# Mutating a minibinder against 4-hydroxybenzoyl-CoA thioesterase

Target, 4-hydroxybenzoyl-CoA thioesterase: MTDARIRVPIHLRWGDLDAYNHVNNAAMLKLLEEARVRAFWVPGAGERVVPTAVIDASHGAAHLTLIARQEIEYLAPVPYQRDPIDVQMWFGKIGGSSAEVNYEVFTPEGQAPQTLYARASTVIVQVDAVTGRPVRLSPETRAAWEPFVGEPLPPLGRR

Starting minibinder: HRPARYRIVYGLYVVPEPGAADDEDNRELLDELEKILDDWEEAMEGATEEEAFEATFEAVKELALKIIAKPGPPIARVVVVSELVELSDDDEQ

Predicted structure:
């Protein structure tokens, strides 16, 4: 259970840095989004297929994915570095129309000592593209994601 | 039947590490962080969605910089929460 994480190496870009040569805290949101896209959305032509990448984001798709809630805990500044940071993801809860995606963001794979830069939790909800109302996750989606369900992160700042 | 409409609500928190308030210099820093949170709360009053985003992440930047400027382990951590809230007819009036 705790070993079943989706790991996505994310390269930093100059535009991600603030004036202090660390990843901008708002840019962290974009880095987490990139990790979700690579882990969960159907890849483009010629891209590697991963088992969890089942969300259809093609033009005209009947369903969209919204972020219902996001919590981010900033634990250490992320310096610019050439090697990709290690974004690890797993599910806490998969509901009827929603899923809780948990993240731990580490120094590049194989680097020692390992630093945990951030923890996050994102609740995503599938909605009808026209009405904006929640729609149930497909059986295919549930089957693809269920192997990566693990322990939820503790509520941030609460018991 | 109308399409659902949503807005984003932000929360910003500074969570002190255990025992941080035992040291006078740490207490002074925690007070400075609280002032930044107070200013953030004021900036959020009546803010548009774009203004709320900018104010929140500007405050996060200021908080983070003050925490890392002090030598040693961080005395507190910064937490940002965002939540999508559905608008009702009452909210539109």
């Amino acid at each position: 259970m705790t070993d079943a994480r989706i790991r996505v190496p994310i390269h930093l870009r100059w535009g991600d840095l603030d004036a202090y040569n660390h990843v901008n805290n708002a840019a962290m949101l974009k880095l987490l989004e990139e990790a979700r896209v690579r882990a969960f959305w159907v890849p483009g032509a010629g891209e590697r297929v991963v088992p969890t990448a089942v969300i259809d984001a093609s033009h005209g798709a009947a369903h969209l994915t919204l972020i219902a809630r996001q919590e981010i805990e900033y634990l250490a500044p992320v310096p610019y570095q050439r090697d990709p940071i290690d974004v690890q993801m797993w599910f806490g809860k998969i509901g009827g129309s929603s899923a809780e995606v948990n993240y731990e963001v580490f120094t590049p794979e194989g680097q020692a000592p390992q630093t945990l830069y951030a923890r996050a939790s994102t609740v995503i909800v599938q909605v009808d593209a026209v009405t904006g109302r929640p729609v149930r996750l497909s059986p295919e989606t549930r089957a693809a994601w269920e192997p990566f369900v693990g322990e939820p992160l503790p509520p941030l700042g609460r018991r | 039947h109308r399409p659902a409409r949503y807005r984003i609500v932000y929360g910003l928190y500074v969570v002190p590490e255990p025992g941080a308030a035992d040291d006078e210099d740490n207490r002074e820093l925690l007070d400075e962080l609280e002032k930044i949170l107070d200013d953030w709360e004021e900036a959020m009053e009546g803010a548009t969605e774009e203004e709320a985003f900018e104010a929140t992440f500007e405050a996060v930047k200021e908080l983070a910089l003050k925490i890392i400027a002090k030598p040693g382990p961080p005395i507190a951590r910064v937490v940002v929460v965002s939540e999508l809230v559905e608008l009702s007819d009452d909210d539109e009036q």

All structures and binding effects here are a prediction model's plausible guesses, not measurements.

## 1. V80E

Engineered into the starting design, our first reference, V80E is predicted to loosen binding. V80, on binder strand 2, makes a backbone hydrogen bond with target I72 and rests against target Y74. Glutamate keeps the backbone bond and hydrogen-bonds to Y74, while binder F57 loses target L29. The new bond probably cannot repay the cost of partly burying a charge. V80 stays.

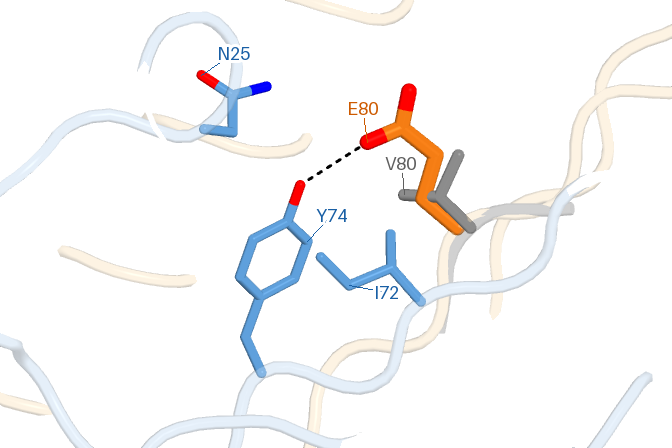
V80E, with the old side chain in gray, the new one in orange, and target N25, I72 and Y74 in blue. Dashes in these pictures mark polar contacts in a single prediction; only those that persist from model to model count as bonds in the text.

## 2. I8R

Flag on I8R: a predicted affinity gain. Isoleucine, on binder strand 1, has no lasting contact with the target, whereas arginine hydrogen-bonds to the backbone of target I67. Its length and polar tip likely let it reach a carbonyl that isoleucine cannot use. This mutant becomes the reference.

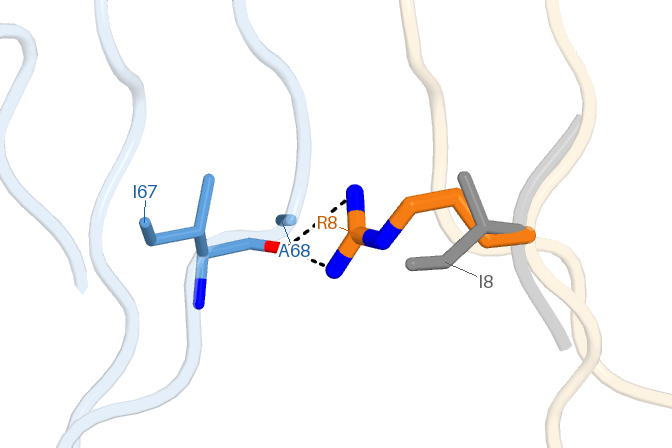
I8R beside target I67 and A68.

## 3. F57N

In simulations of the complex, the F57N mutant is predicted to bind more favorably than the reference. On binder helix 2, phenylalanine lies against target N25, A26 and L29. Asparagine instead hydrogen-bonds to N25, while binder F53 takes over L29 and binder A4 settles against target G132. A small amide seems a good match for the amide of N25, especially with a neighbor covering the leucine. F57N is carried forward.

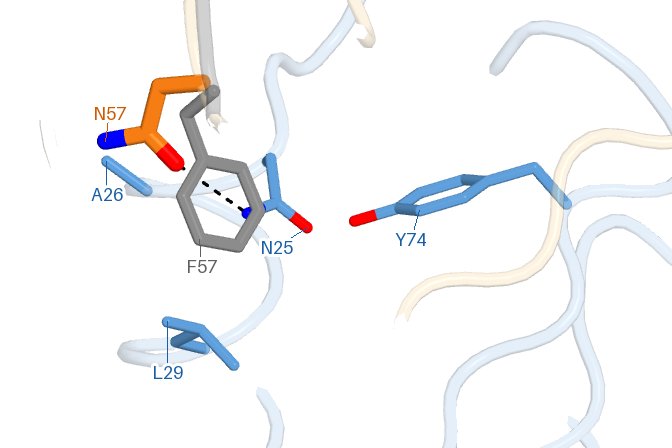
F57N with target N25, A26, L29 and Y74.

## 4. Y6I and N57H

Built into the reference, Y6I and N57H are predicted to loosen binding greatly. On binder strand 1, Y6 touches target L66 and hydrogen-bonds to the backbone of target G132; isoleucine does neither. Histidine trades the bond to target N25 for contact with A26.

Binder A4 also lets go of target T131 and G132, and binder L84 of target L66, though binder E83 gains packing against target R69. Either mutation could be responsible, and both are dropped.

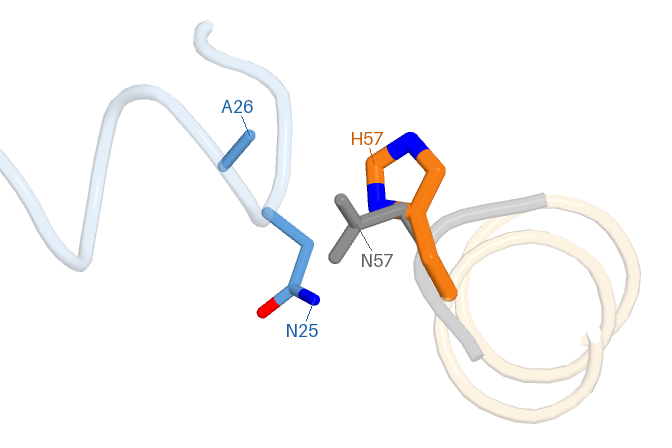
N57H next to target N25 and A26.

## 5. L63I

Flag on L63I: no affinity change expected. Neither side chain engages the target from this spot on binder helix 2, which fits a neutral swap between similar hydrophobic residues. The reference keeps L63.

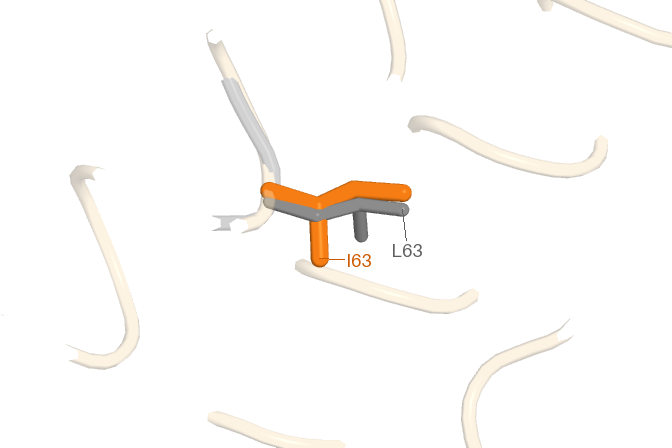
L63I, with no target residue near enough to draw.

## 6. P3I and V81S

The modelled P3I/V81S mutant binds about as favorably as the reference. In the binder's opening loop, P3 grazes target V130 and T131, and isoleucine just brushes A129. On strand 2, serine sits against target E71 as valine does.

Binder A4 loses target T131 and G132, and binder E86 loses its salt bridge to target R133, suggesting that these contacts are dispensable here. Neither mutation is kept.

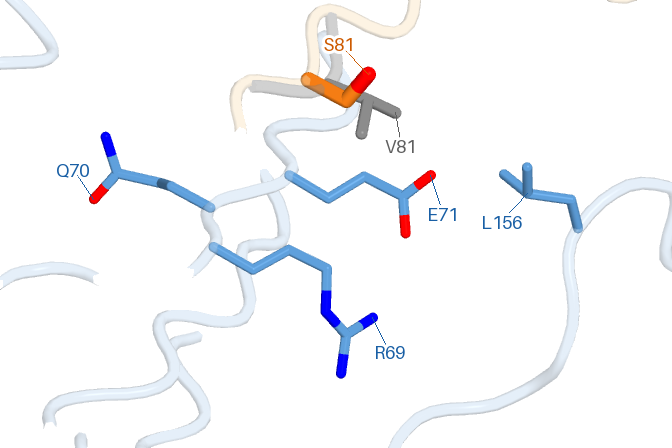
V81S with target R69, Q70, E71 and L156.

## 7. A69G

Introduced into the reference, A69G is predicted to preserve binding. This position on binder helix 2 has no stable target contact before or after. Glycine can destabilize a helix, but no binding penalty is predicted here. The reference is unchanged.

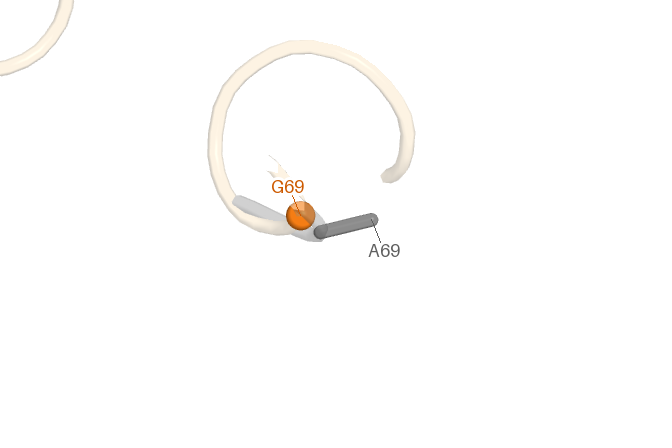
A69G, with no target residue within drawing range.

## 8. Y13I, V79L and L84P

Flag on Y13I, V79L and L84P: a large predicted affinity loss. In the reference binder, Y13 on strand 1 has no steady partner, while V79 on strand 2 touches target E73 and L156. Further along strand 2, L84 lies against target L66 and A68 and pairs with the A68 backbone.

The mutant cannot be placed reliably on the target, so there are no new contacts to compare. Proline is a reasonable suspect, since it lacks an amide hydrogen and distorts strands, but its effect is not isolated. All three are discarded.

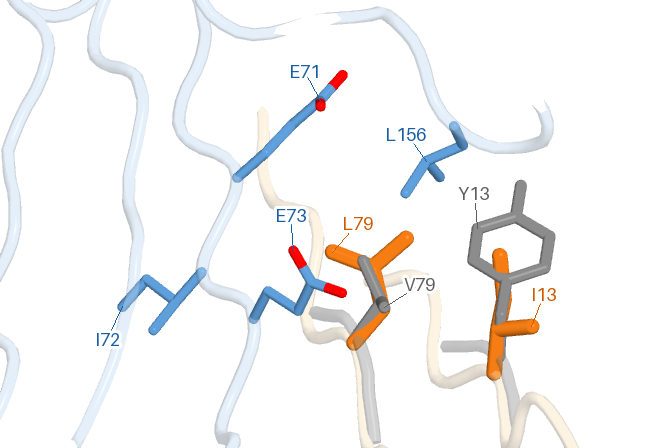
V79L and Y13I with target E71, I72, E73 and L156.

## 9. V80I, L84M and E86L

In the simulated complex, the V80I/L84M/E86L mutant is predicted to bind less favorably than the reference. All three sit on binder strand 2. I80 keeps valine's contacts and adds target N25, M84 reproduces leucine's contacts, and L86 gives up the salt bridge to target R133.

That bridge also disappears in mutant 6 without a penalty, so a poorer fit of the changed hydrophobic side chains may contribute. None is retained.

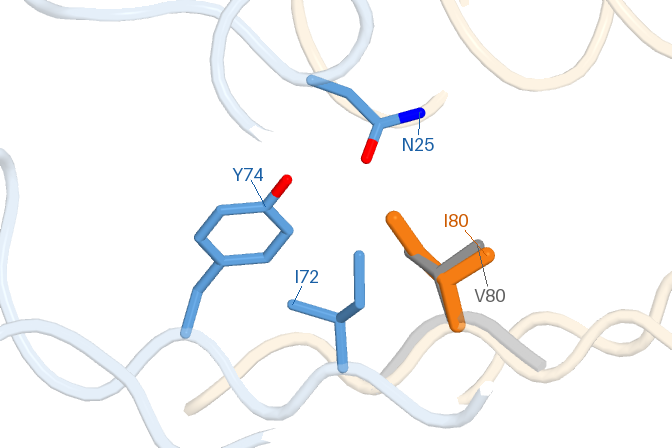
V80I near target N25, I72 and Y74.

## 10. F53R, N57Q and V81L

Engineered into the reference, F53R, N57Q and V81L are expected to weaken binding sharply. On binder helix 2, arginine abandons phenylalanine's contact with target L29, and glutamine only skims target N25, without asparagine's hydrogen bond. On strand 2, L81 reaches target R69 as well as E71.

The helix losses plausibly outweigh that extra packing: a charge is a poor partner for leucine, and a longer amide may be misaligned. The individual effects remain unresolved, and the reference stands.

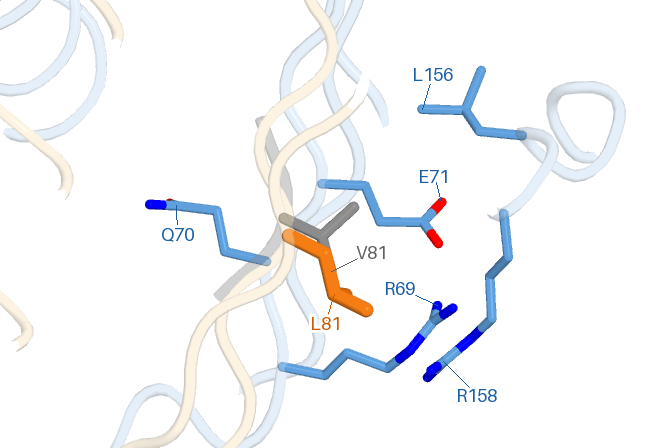
V81L with target R69, Q70, E71, L156 and R158.

## 11. V60A and V80E

Flag on V60A with V80E: a computed affinity loss. V60, on binder helix 2, nestles against target N25 and Y74, whereas alanine offers only a hydrogen bond from its backbone to N25. Binder E80 again bonds to Y74, and both pairs with and leans on target I72.

The binder shifts, bringing its P3 against target L64, L66 and G132 while its A4 and F53 lose their contacts. V80E is predicted to be unfavorable alone, so the effect of V60A is unclear. Neither is adopted.

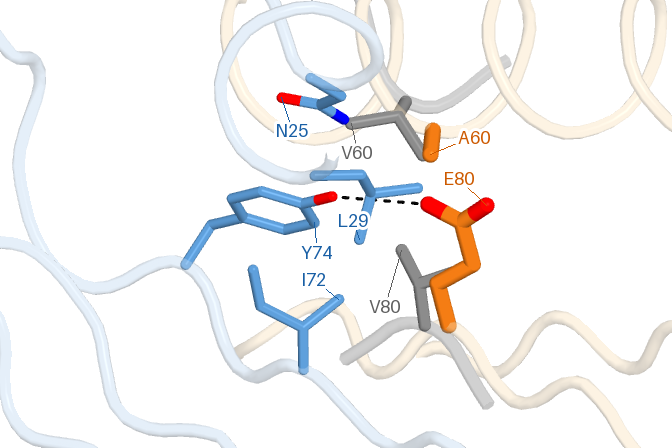
V80E and V60A with target N25, L29, I72 and Y74.

## 12. Y13N and I68W

From simulations of the complex, the Y13N/I68W mutant is expected to bind more favorably than the reference. On binder helix 2, I68 touches only target P77, but tryptophan spreads across H22, Y74, L75, A76 and P77. Its broad ring appears well suited to this patch, which is mostly loop.

On binder strand 1, N13 gains a hydrogen bond to the backbone of target G157, and V15 comes to rest on the same glycine. Either mutation could supply the gain, and both join the reference.

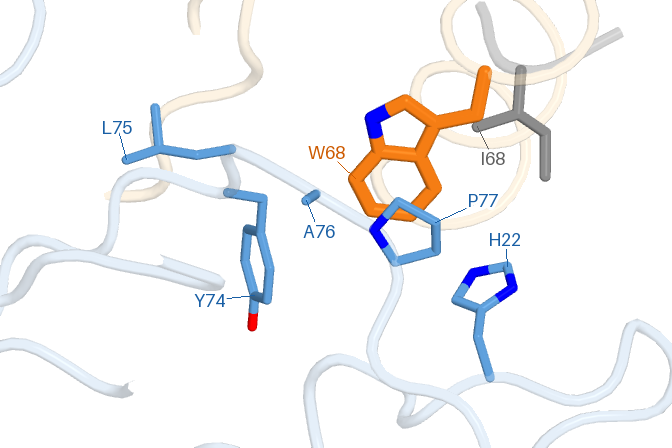
I68W with target H22, Y74, L75, A76 and P77.

## 13. S82K

Placed in the reference, S82K is predicted to loosen binding severely. The backbone bond between this strand 2 position and target Q70 survives. The losses lie elsewhere: binder R8 and N13 lose their bonds to target I67 and G157, and binder W68 loses target H22.

Local contacts don't explain this. Perhaps a long, charged side chain cannot fit without disturbing how the binder sits. S82 stays.

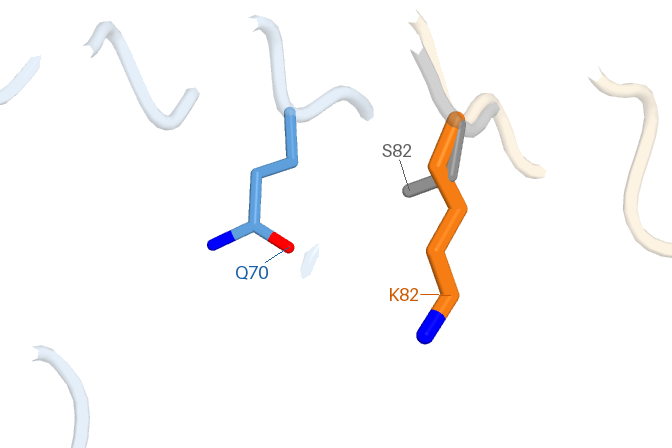
S82K beside target Q70.

## 14. K61D, A64N and D89Y

Flag on K61D, A64N and D89Y: an expected affinity gain. On binder helix 2, K61 touches target D18, whereas aspartate meets target N24 and hydrogen-bonds to the N25 backbone. Binder N64 reaches target Y74, which alanine does not. Binder loop position 89 stays unengaged.

Binder F53, W68 and V80 give up packing against target A26, L75 and Y74, respectively. Short polar side chains may suit this site, where a carboxylate can accept a backbone amide's hydrogen, but no single mutation can be credited. All three enter the reference.

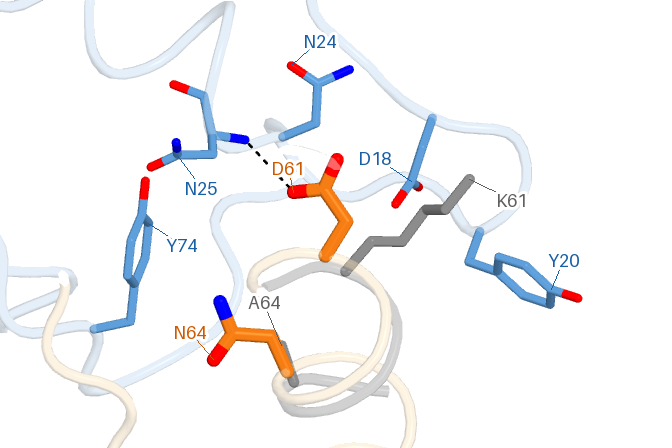
K61D and A64N with target D18, Y20, N24, N25 and Y74.

## 15. Y6T and V15H

In the modelled complex, the Y6T/V15H mutant binds about as well as the reference. On binder strand 1, threonine loses tyrosine's contacts with target L66 and G132, and histidine exchanges valine's packing against target G157 for a glancing touch on L156. Binder R2, A4 and L84 also lose contacts with target R133, T131 and L66, respectively.

The contacts don't account for this tolerance. It hints that N57H matters more than the loss of Y6 in mutant 4, although the substitutions and backgrounds differ. Neither mutation is kept.

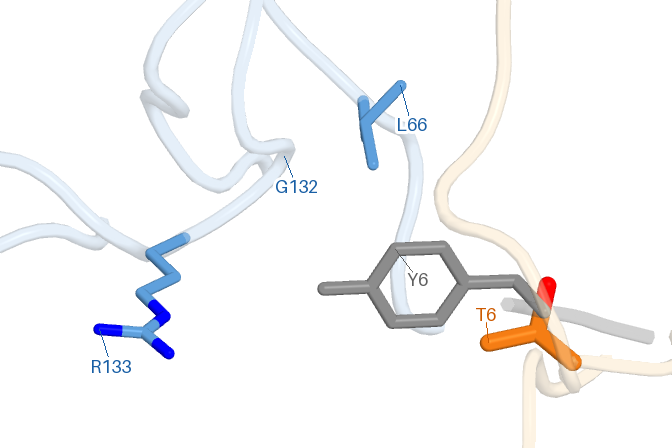
Y6T with target L66, G132 and R133.

## The final design

Mutant 14 is the best overall, with far better predicted binding than the start and a confidently modelled interface. It carries I8R, Y13N, F57N, K61D, A64N, I68W and D89Y.

Final sequence: HRPARYRRVYGLNVVPEPGAADDEDNRELLDELEKILDDWEEAMEGATEEEAFEATNEAVDELNLKIWAKPGPPIARVVVVSELVELSYDDEQ

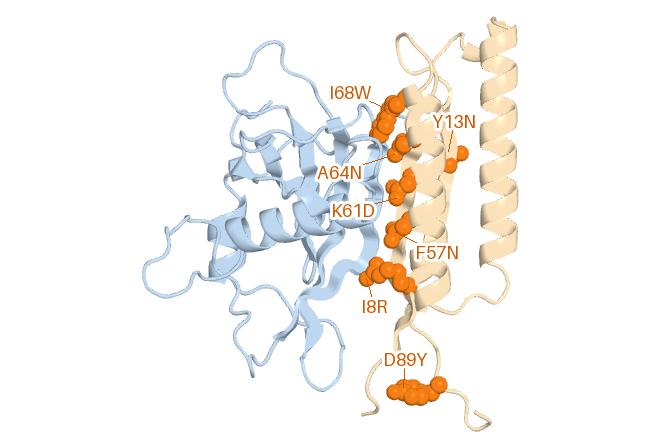
The whole final complex, with the target in pale blue, the binder in pale orange and side chains that differ from the start as orange spheres.

## What this target wants

The predictions favor a binder strand whose V78, V80, S82 and L84 pair with the backbone of target Y74, I72, Q70 and A68. Alongside them, binder R77 and E83 complement the charges of target E73 and R69, and a long hydrogen-bond donor at binder position 8 reaches the target I67 backbone.

On the binder's helix, they favor asparagine at 57 for target N25, with hydrophobic F53 and V60 nearby. A broad aromatic at 68 and short polar residues at 61 and 64 also look useful, though that evidence comes from combined mutations.

Binder changes to avoid are glutamate at 80, lysine at 82 and, less certainly, proline in the pairing strand or larger residues at 57. The mutations tried at 63 and 69, away from the interface, leave predicted binding about the same.